The starting design is an 85-residue minibinder that lays two helices against an IclR family transcriptional regulator domain-containing protein from Paraburkholderia sediminicola.

The target sequence is: MELVVKEFGETASLHVRCGDRRVCVEVVDGTHSVRRVVPLGETLPIYAGESGRILLSGLIDQELQRQLDVAARNGIDCAALGRDVATAQHQGWIIGAGMRTPDVGSISIAIHGATRAVAALTVSGPLNRWTESAMKTALPRLLELIRPISVQFEKLAAE

The starting binder sequence is: MENKEVKNYPFRYLKNLFEKAIETGKYEEGEEIMLDLIDPFGLKNLGISKDEIKEVFKLLKSDPEKVEEIRKDFIEKLDEKARKN

In silico complex, binder last:
Amino acid sequence: MELVVKEFGETASLHVRCGDRRVCVEVVDGTHSVRRVVPLGETLPIYAGESGRILLSGLIDQELQRQLDVAARNGIDCAALGRDVATAQHQGWIIGAGMRTPDVGSISIAIHGATRAVAALTVSGPLNRWTESAMKTALPRLLELIRPISVQFEKLAAE
Amino acid sequence: MENKEVKNYPFRYLKNLFEKAIETGKYEEGEEIMLDLIDPFGLKNLGISKDEIKEVFKLLKSDPEKVEEIRKDFIEKLDEKARKN
Repeated sequence: MELVVKEFGETASLHVRCGDRRVCVEVVDGTHSVRRVVPLGETLPIYAGESGRILLSGLIDQELQRQLDVAARNGIDCAALGRDVATAQHQGWIIGAGMRTPDVGSISIAIHGATRAVAALTVSGPLNRWTESAMKTALPRLLELIRPISVQFEKLAAE
Repeated sequence: MENKEVKNYPFRYLKNLFEKAIETGKYEEGEEIMLDLIDPFGLKNLGISKDEIKEVFKLLKSDPEKVEEIRKDFIEKLDEKARKN
């Protein structure tokens, strides 16, 4: 994660599922004075944000439907959420450009265990700098830089 | 030489959360989060038990004058387990 921030300057954070929640387990702060702040240990509903969509994309169909039902009971537009999860399942990443957190750009990338996403690596910053175009351009390099993290999670799944 | 930091990511995350709990003094919150992560990270298979997490937070609460000693001892236990894997 340090290499991601060194190269792109935006905050990198790692999120995992714990039950019906997502937990931030690592943060490397962006290098700019105006930057996205992600608290280490932050706990949110699993359906929250781009990271939540990535984590939901790793659930088997029965558990995914249960989580979508929970989100619906909490007033979430589950048609929109379900479409985002399908996108994350298909391509392994998802971009948010200010819709859920105004003025924040966020790209979240699936990190797989054996076969399914078990963590989300998210790079986020001010949308006027970390633009949708910048995030898409960065994606191939982001995938390369996160490979050591992916290898570690694959190893844990095999044990 | 292989990158030892890559092999230690699960222990690094647990150390991060433990150090944060000590820094903030929010022991109950930190303990809950760390206990919730043992199973998803497979840390039981790497030799970290829920009882060890509970015991270290019990010591921190009961012996606040020894926080630095308790911190160093627990971090060394985590590092030893990481070296075995």

On the binder's first helix, Tyr9 and Pro10 rest against a target helix around Gln152, and Tyr13 nestles among the target's Leu14, Val25, Glu26 and Phe153. The binder's Arg12 forms salt bridges with the target's Glu2 and Glu26. From the second helix, Ile33, Asp36, Leu37 and Phe41 cover target strands bearing Val16, Cys18 and Val23.

All structures and changes in binding described here come from computation, not measurement. Mutations always refer to the binder. Each variant is compared with the parent sequence, the best design up to that point, and replaces it only if predicted to bind better.

The first variant combines N8Q, at a loop residue that grazes the target's Gln152, with N16H, at a first-helix residue lying against the target's Leu40. Assessed against the target, it shows a predicted loss in affinity. It cannot be placed reliably, so its contacts are unknown. Histidine may fit poorly where the smaller asparagine sat, but either mutation could be responsible.

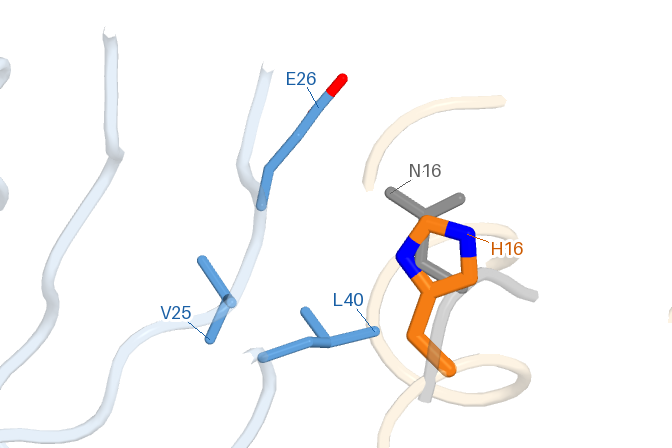
N16H near the target's Val25, Glu26 and Leu40, with the old side chain in gray, the new one in orange and target residues in blue. These views use one predicted model apiece and draw its polar contacts as dashes; a bond that most other predictions lack is treated as absent in the text.

E2S alters a loop residue with no lasting target contact, while L46K replaces a loop leucine that brushes the target's Leu156 and Glu159. If tested, this variant is expected to come out ahead, and it becomes the parent sequence. Ser2 stays clear of the target, whereas Lys46 forms a salt bridge with the target's Glu159. The new charge pair is a plausible explanation, although the two mutations are not separated here.

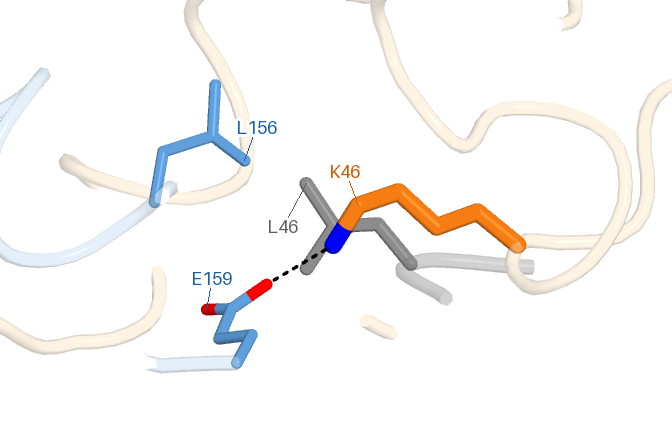
L46K beside the target's Leu156 and Glu159.

K7R exchanges one positive side chain for another at a loop position that, in the current parent, has no persistent contact. The variant is predicted to be neither a stronger nor a weaker binder. Arg7 only skims the target's Gln152, which probably adds too little to matter.

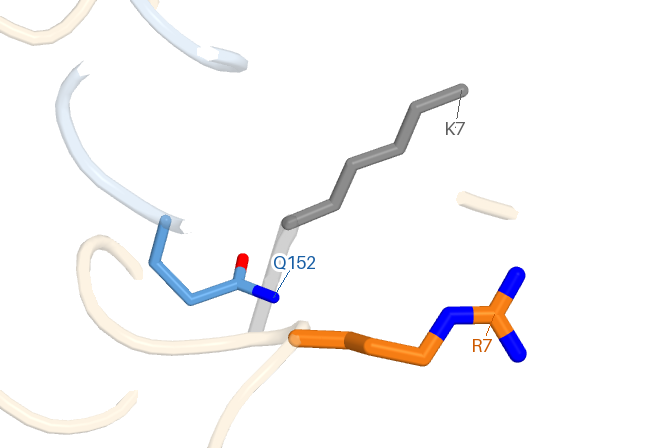
K7R near the target's Gln152, with the old binder superimposed on the new pose.

The next variant pairs N3Q, in the loop away from the target, with L37E, at a second-helix leucine that rests on the target's Cys18. In the modelled complex, this change sharply reduces affinity, and no dependable pose emerges. Burying a carboxylate against a nonpolar surface is costly because it must shed its water, so L37E is the likelier cause, though it is not examined alone.

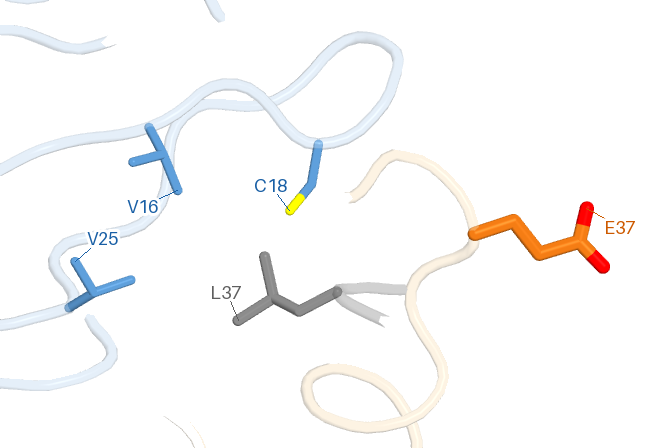
L37E near the target's Val16, Cys18 and Val25, with the variant superimposed on the earlier design's pose.

M1L changes the binder's first residue, which has no settled contact, and E32K reverses the charge of a second-helix residue just reaching the target's Arg21. The computation gives no appreciable change in affinity. Neither new side chain engages the target steadily, suggesting that the faint contact between Glu32 and the target's Arg21 contributes little in this parent.

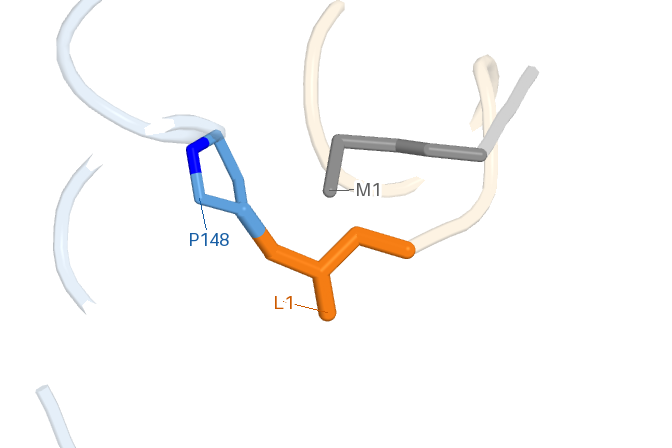
M1L near the target's Pro148, with the old binder superimposed on the new pose.

L17F enlarges a first-helix leucine that lightly touches the target's Cys24, Val25 and Gly41. This variant is expected to fall behind the parent sequence, and its position on the target is uncertain. A rigid aromatic ring may need more room than this site offers, but there are no trustworthy contacts to confirm that.

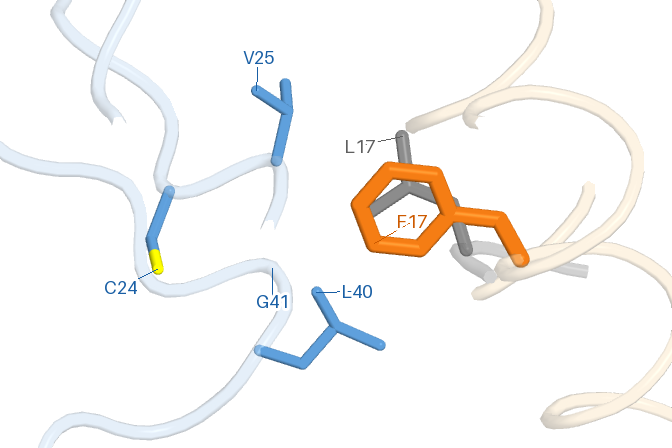
L17F beside the target's Cys24, Val25, Leu40 and Gly41.

K7E reverses the charge of the loop lysine, which still has no steady partner. The resulting binder is predicted to be about as strong as its parent. Like arginine before it, Glu7 merely grazes the target's Gln152, so the sign of the charge here appears unimportant.

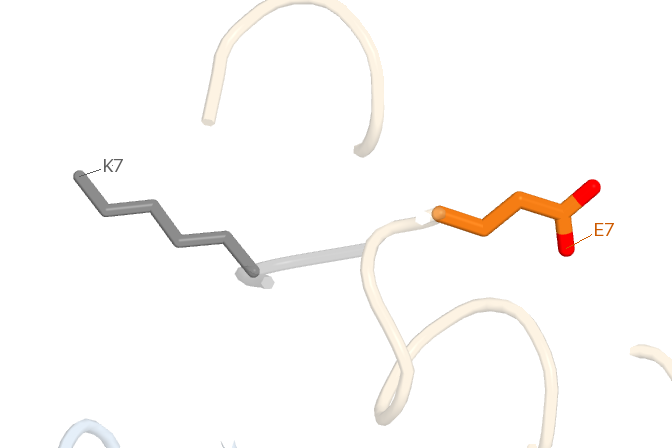
K7E, with the old binder superimposed on the new pose and no target residue close enough to be drawn.

Y9N removes the first-helix aromatic ring that lies against the target's Ile149 and Gln152. The mutation is computed to be affinity-neutral. Asn9 retains only a faint contact with the target's Gln152, so the tyrosine's packing seems dispensable in this parent, despite its place in the interface.

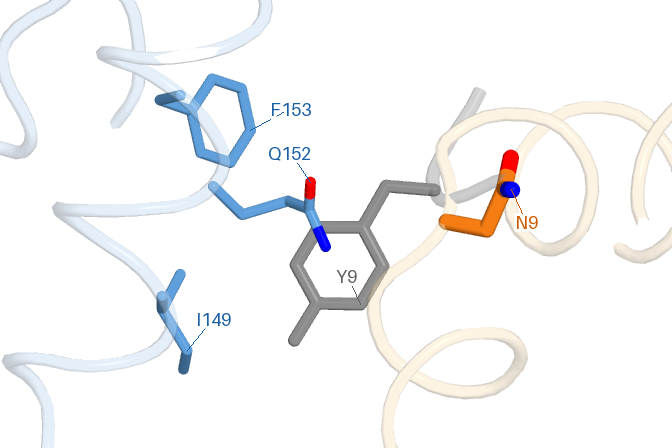
Y9N beside the target's Ile149, Gln152 and Phe153.

P40Q replaces a second-helix proline that makes no sustained contact with the target. The predicted result is a large gain in affinity, and this variant becomes the parent sequence. Gln40 forms a hydrogen bond with the backbone of the target's Arg17. The binder's Phe41 and Leu43 now pack against the target's Val118 and Leu156, respectively, while its Leu37 leaves the target's Cys18. Glutamine's amide is well suited to pairing with exposed strand backbone. Removing proline, which lacks the backbone NH used in helical hydrogen bonding, may also let the helix settle more closely.

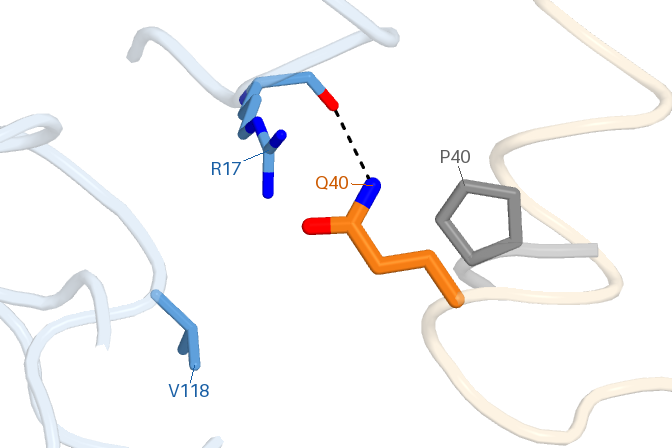
P40Q beside the target's Arg17 and Val118.

Y9I, at the tyrosine contacting the target's Ile149 and Gln152, is next combined with K46L, at the lysine paired with the target's Glu159. The variant is predicted to finish far behind its parent. Ile9 keeps only the Gln152 contact, and Leu46 has no steady partner. The binder's Arg12 and Leu43 lose their packing on the target's Glu26 and Leu156, and new contacts from its Met1, Val6 and Ile33 evidently do not compensate. The broken salt bridge may account for part of the decline, consistent with the earlier L46K variant, but Y9I could also contribute.

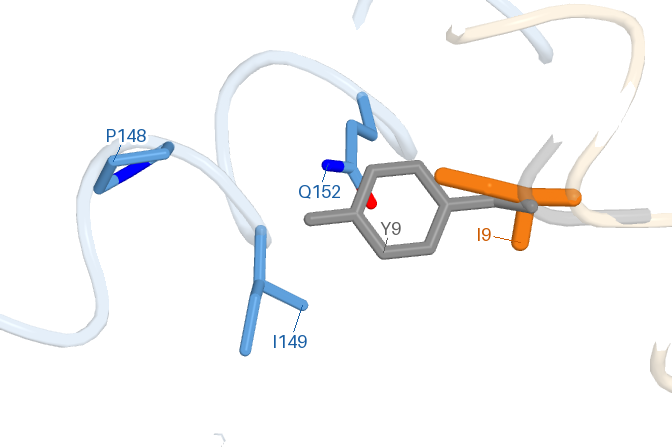
Y9I beside the target's Pro148, Ile149 and Gln152.

D36T changes a second-helix aspartate that sits against the target's Cys18. The variant is modelled as the weaker binder. Thr36 preserves that contact. Elsewhere, the binder's Lys20 gains a hydrogen bond to the backbone of the target's Leu40, and its Leu43 loses the target's Leu156. These shifts do not clearly explain the result. Threonine's branching near the backbone may disturb the helix, or the negative charge may be useful near the target's Arg17 and Arg21.

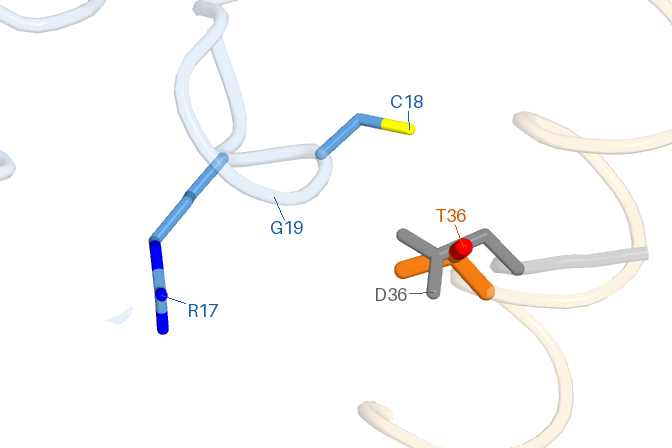
D36T beside the target's Arg17, Cys18 and Gly19.

Y9W enlarges the ring lying on the target's Ile149 and Gln152, while I33Q makes polar a second-helix residue covering the target's Cys18 and Val23. Together they are predicted to reduce affinity. Trp9 contacts the target's Gln152, Phe153 and Leu156. Gln33 keeps the target's Val23 and hydrogen-bonds to its Thr43, but gives up Cys18. The new hydrogen bond may be a poor exchange for nonpolar packing, although the bulky tryptophan could equally be the cause.

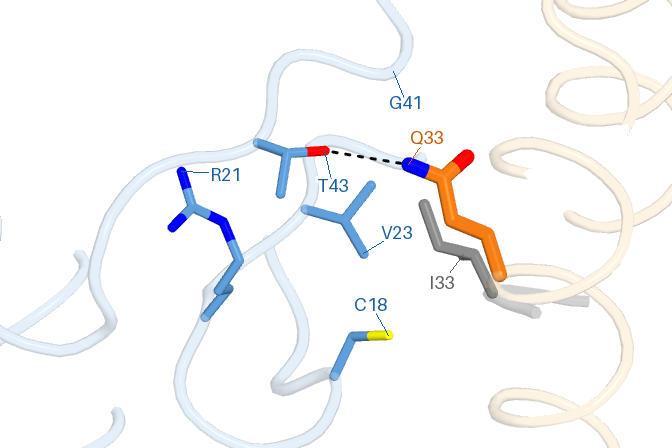
I33Q among the target's Cys18, Arg21, Val23, Gly41 and Thr43.

E5T removes a negative charge from a loop position with no regular target contact. The calculation shows essentially unchanged affinity. Thr5 also stays off the target, as would be expected of a position facing mostly solvent.

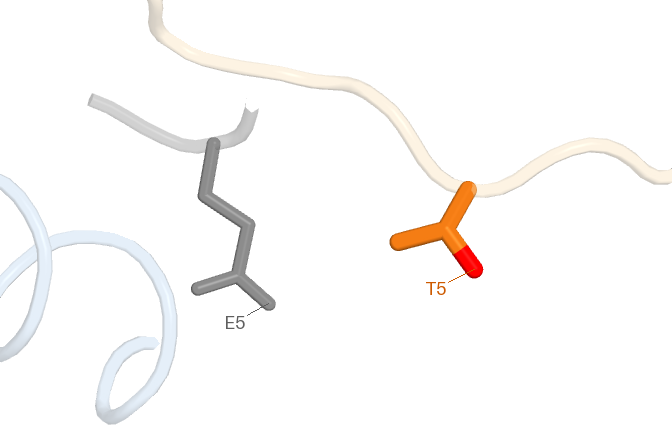
E5T, with the old binder superimposed on the new pose and no target residue close enough to be drawn.

E5D shortens the same unengaged glutamate while keeping its charge. This variant is expected to come out level with the parent sequence. Asp5 finds no steady partner, and a new contact between the binder's Met1 and the target's Pro148 brings no evident benefit, perhaps because the chain end is mobile.

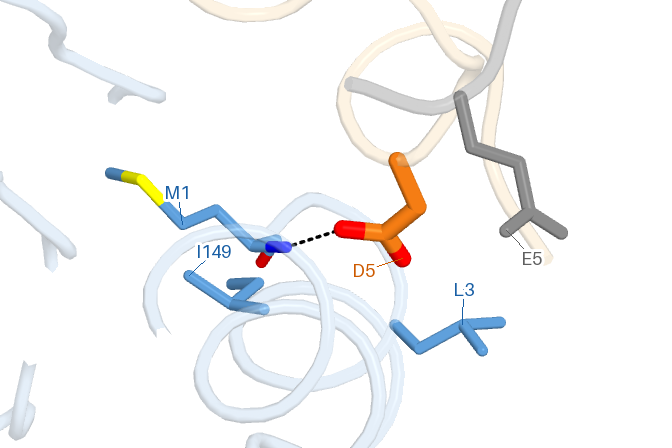
E5D near the target's Met1, Leu3 and Ile149, with the old binder superimposed on the new pose.

L17F is now introduced into the parent containing Gln40, where the binder's Leu17 packs against the target's Val25. It is predicted to make a much weaker binder. Phe17 spreads across the target's Val23, Val25 and Gly41, and the binder's Leu37 regains the target's Cys18. However, the binder's Arg12, Tyr13 and Phe41 lose their packing on the target's Glu26, Leu14 and Val16, respectively. The ring probably acts as a wedge, making contacts of its own while displacing its neighbors, which would also fit the earlier L17F result.

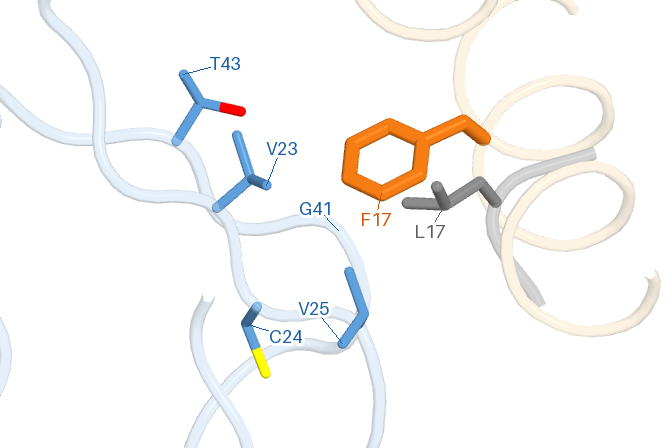
L17F against the target's Val23, Cys24, Val25, Gly41 and Thr43.

Y9I, at the tyrosine touching the target's Ile149 and Gln152, is paired with R12K, at the arginine that both packs against and forms a salt bridge with the target's Glu26. The combination is computed to lower affinity. Ile9 contacts only Gln152, and Lys12 keeps the salt bridge without the packing. The binder also loses the Gln40 hydrogen bond and the contacts of Phe41 and Leu43 with the target's Val118 and Leu156, suggesting a shift in the whole pose. Neither mutation is isolated, and since Y9N was tolerated in an earlier parent, losing the ring is not a sufficient explanation.

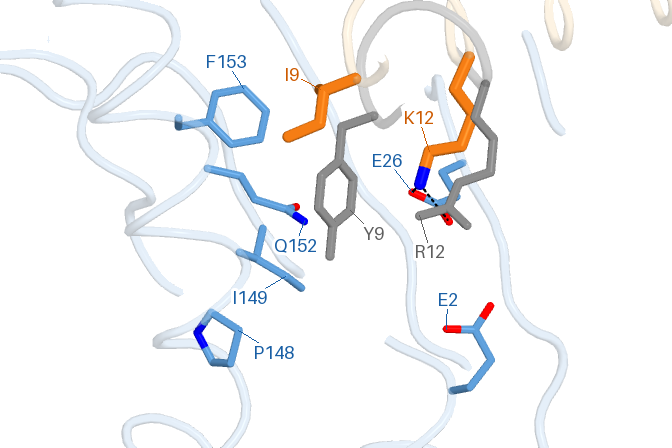
Y9I and R12K near the target's Glu2, Glu26, Ile149, Gln152 and Phe153.

Y13F removes the hydroxyl from the first-helix tyrosine seated among the target's Leu14, Val25, Glu26 and Phe153. The prediction is a gain in affinity, and the variant becomes the parent sequence. Phe13 keeps the three nonpolar partners and leaves Glu26, on which the binder's Arg12 also stops packing. The binder's Tyr9 now contacts the target's Met1 and Leu14 and hydrogen-bonds to the backbone of that methionine. The largely hydrophobic site probably prefers a ring with no hydroxyl to bury.

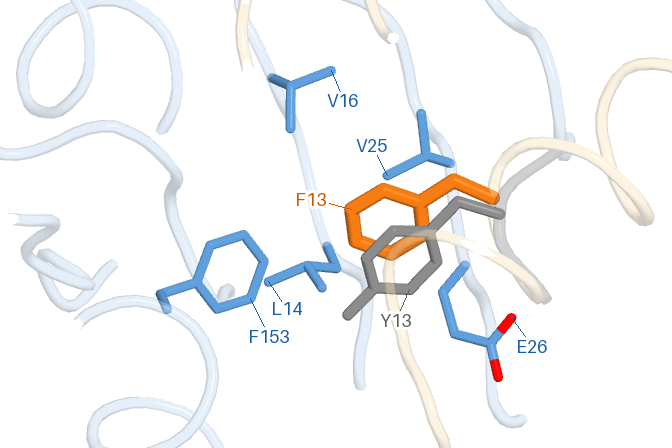
Y13F among the target's Leu14, Val16, Val25, Glu26 and Phe153.

The best design overall thus carries E2S, Y13F, P40Q and L46K. It has a confidently modelled interface and is predicted to bind far better than the starting design.

Its sequence is: MSNKEVKNYPFRFLKNLFEKAIETGKYEEGEEIMLDLIDQFGLKNKGISKDEIKEVFKLLKSDPEKVEEIRKDFIEKLDEKARKN

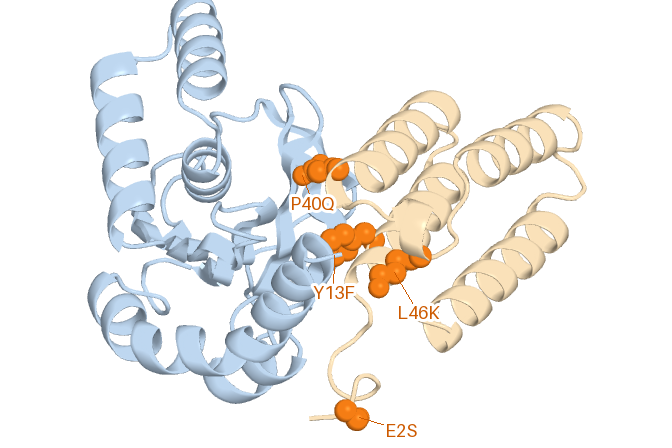
The final complex, with the target in pale blue, the binder in pale orange and the side chains that differ from the start as orange spheres.

For this target, the predictions favor a closely fitted hydrophobic center with polar partners at its edge. The binder's Phe13 covers the target's Leu14, Val25 and Phe153, and its Phe41 covers Val16, Val118 and Phe153. Aliphatic side chains complete the center, with Leu17 on the target's Val25, Ile33 on Cys18 and Val23, and Leu37 on Val16. At the edge, the clearest preference is for glutamine at binder position 40, bonding to the backbone of the target's Arg17. Aspartate is preferred to threonine at position 36, and Arg12 is worth keeping opposite the target's Glu26. Lys46 also appears useful, although it is never changed alone and its salt bridge with the target's Glu159 is not among the final model's contacts.

The predictions disfavor phenylalanine at binder position 17, proline at 40 and a ring hydroxyl at 13. On the weaker evidence of paired mutations, they also argue against a negative charge at 37, glutamine at 33, histidine at 16, and isoleucine or tryptophan at 9. Loop positions 5 and 7 tolerate the substitutions tried. Additional contacts at one position are no guarantee of better predicted binding, particularly when they come at the expense of the surrounding packing.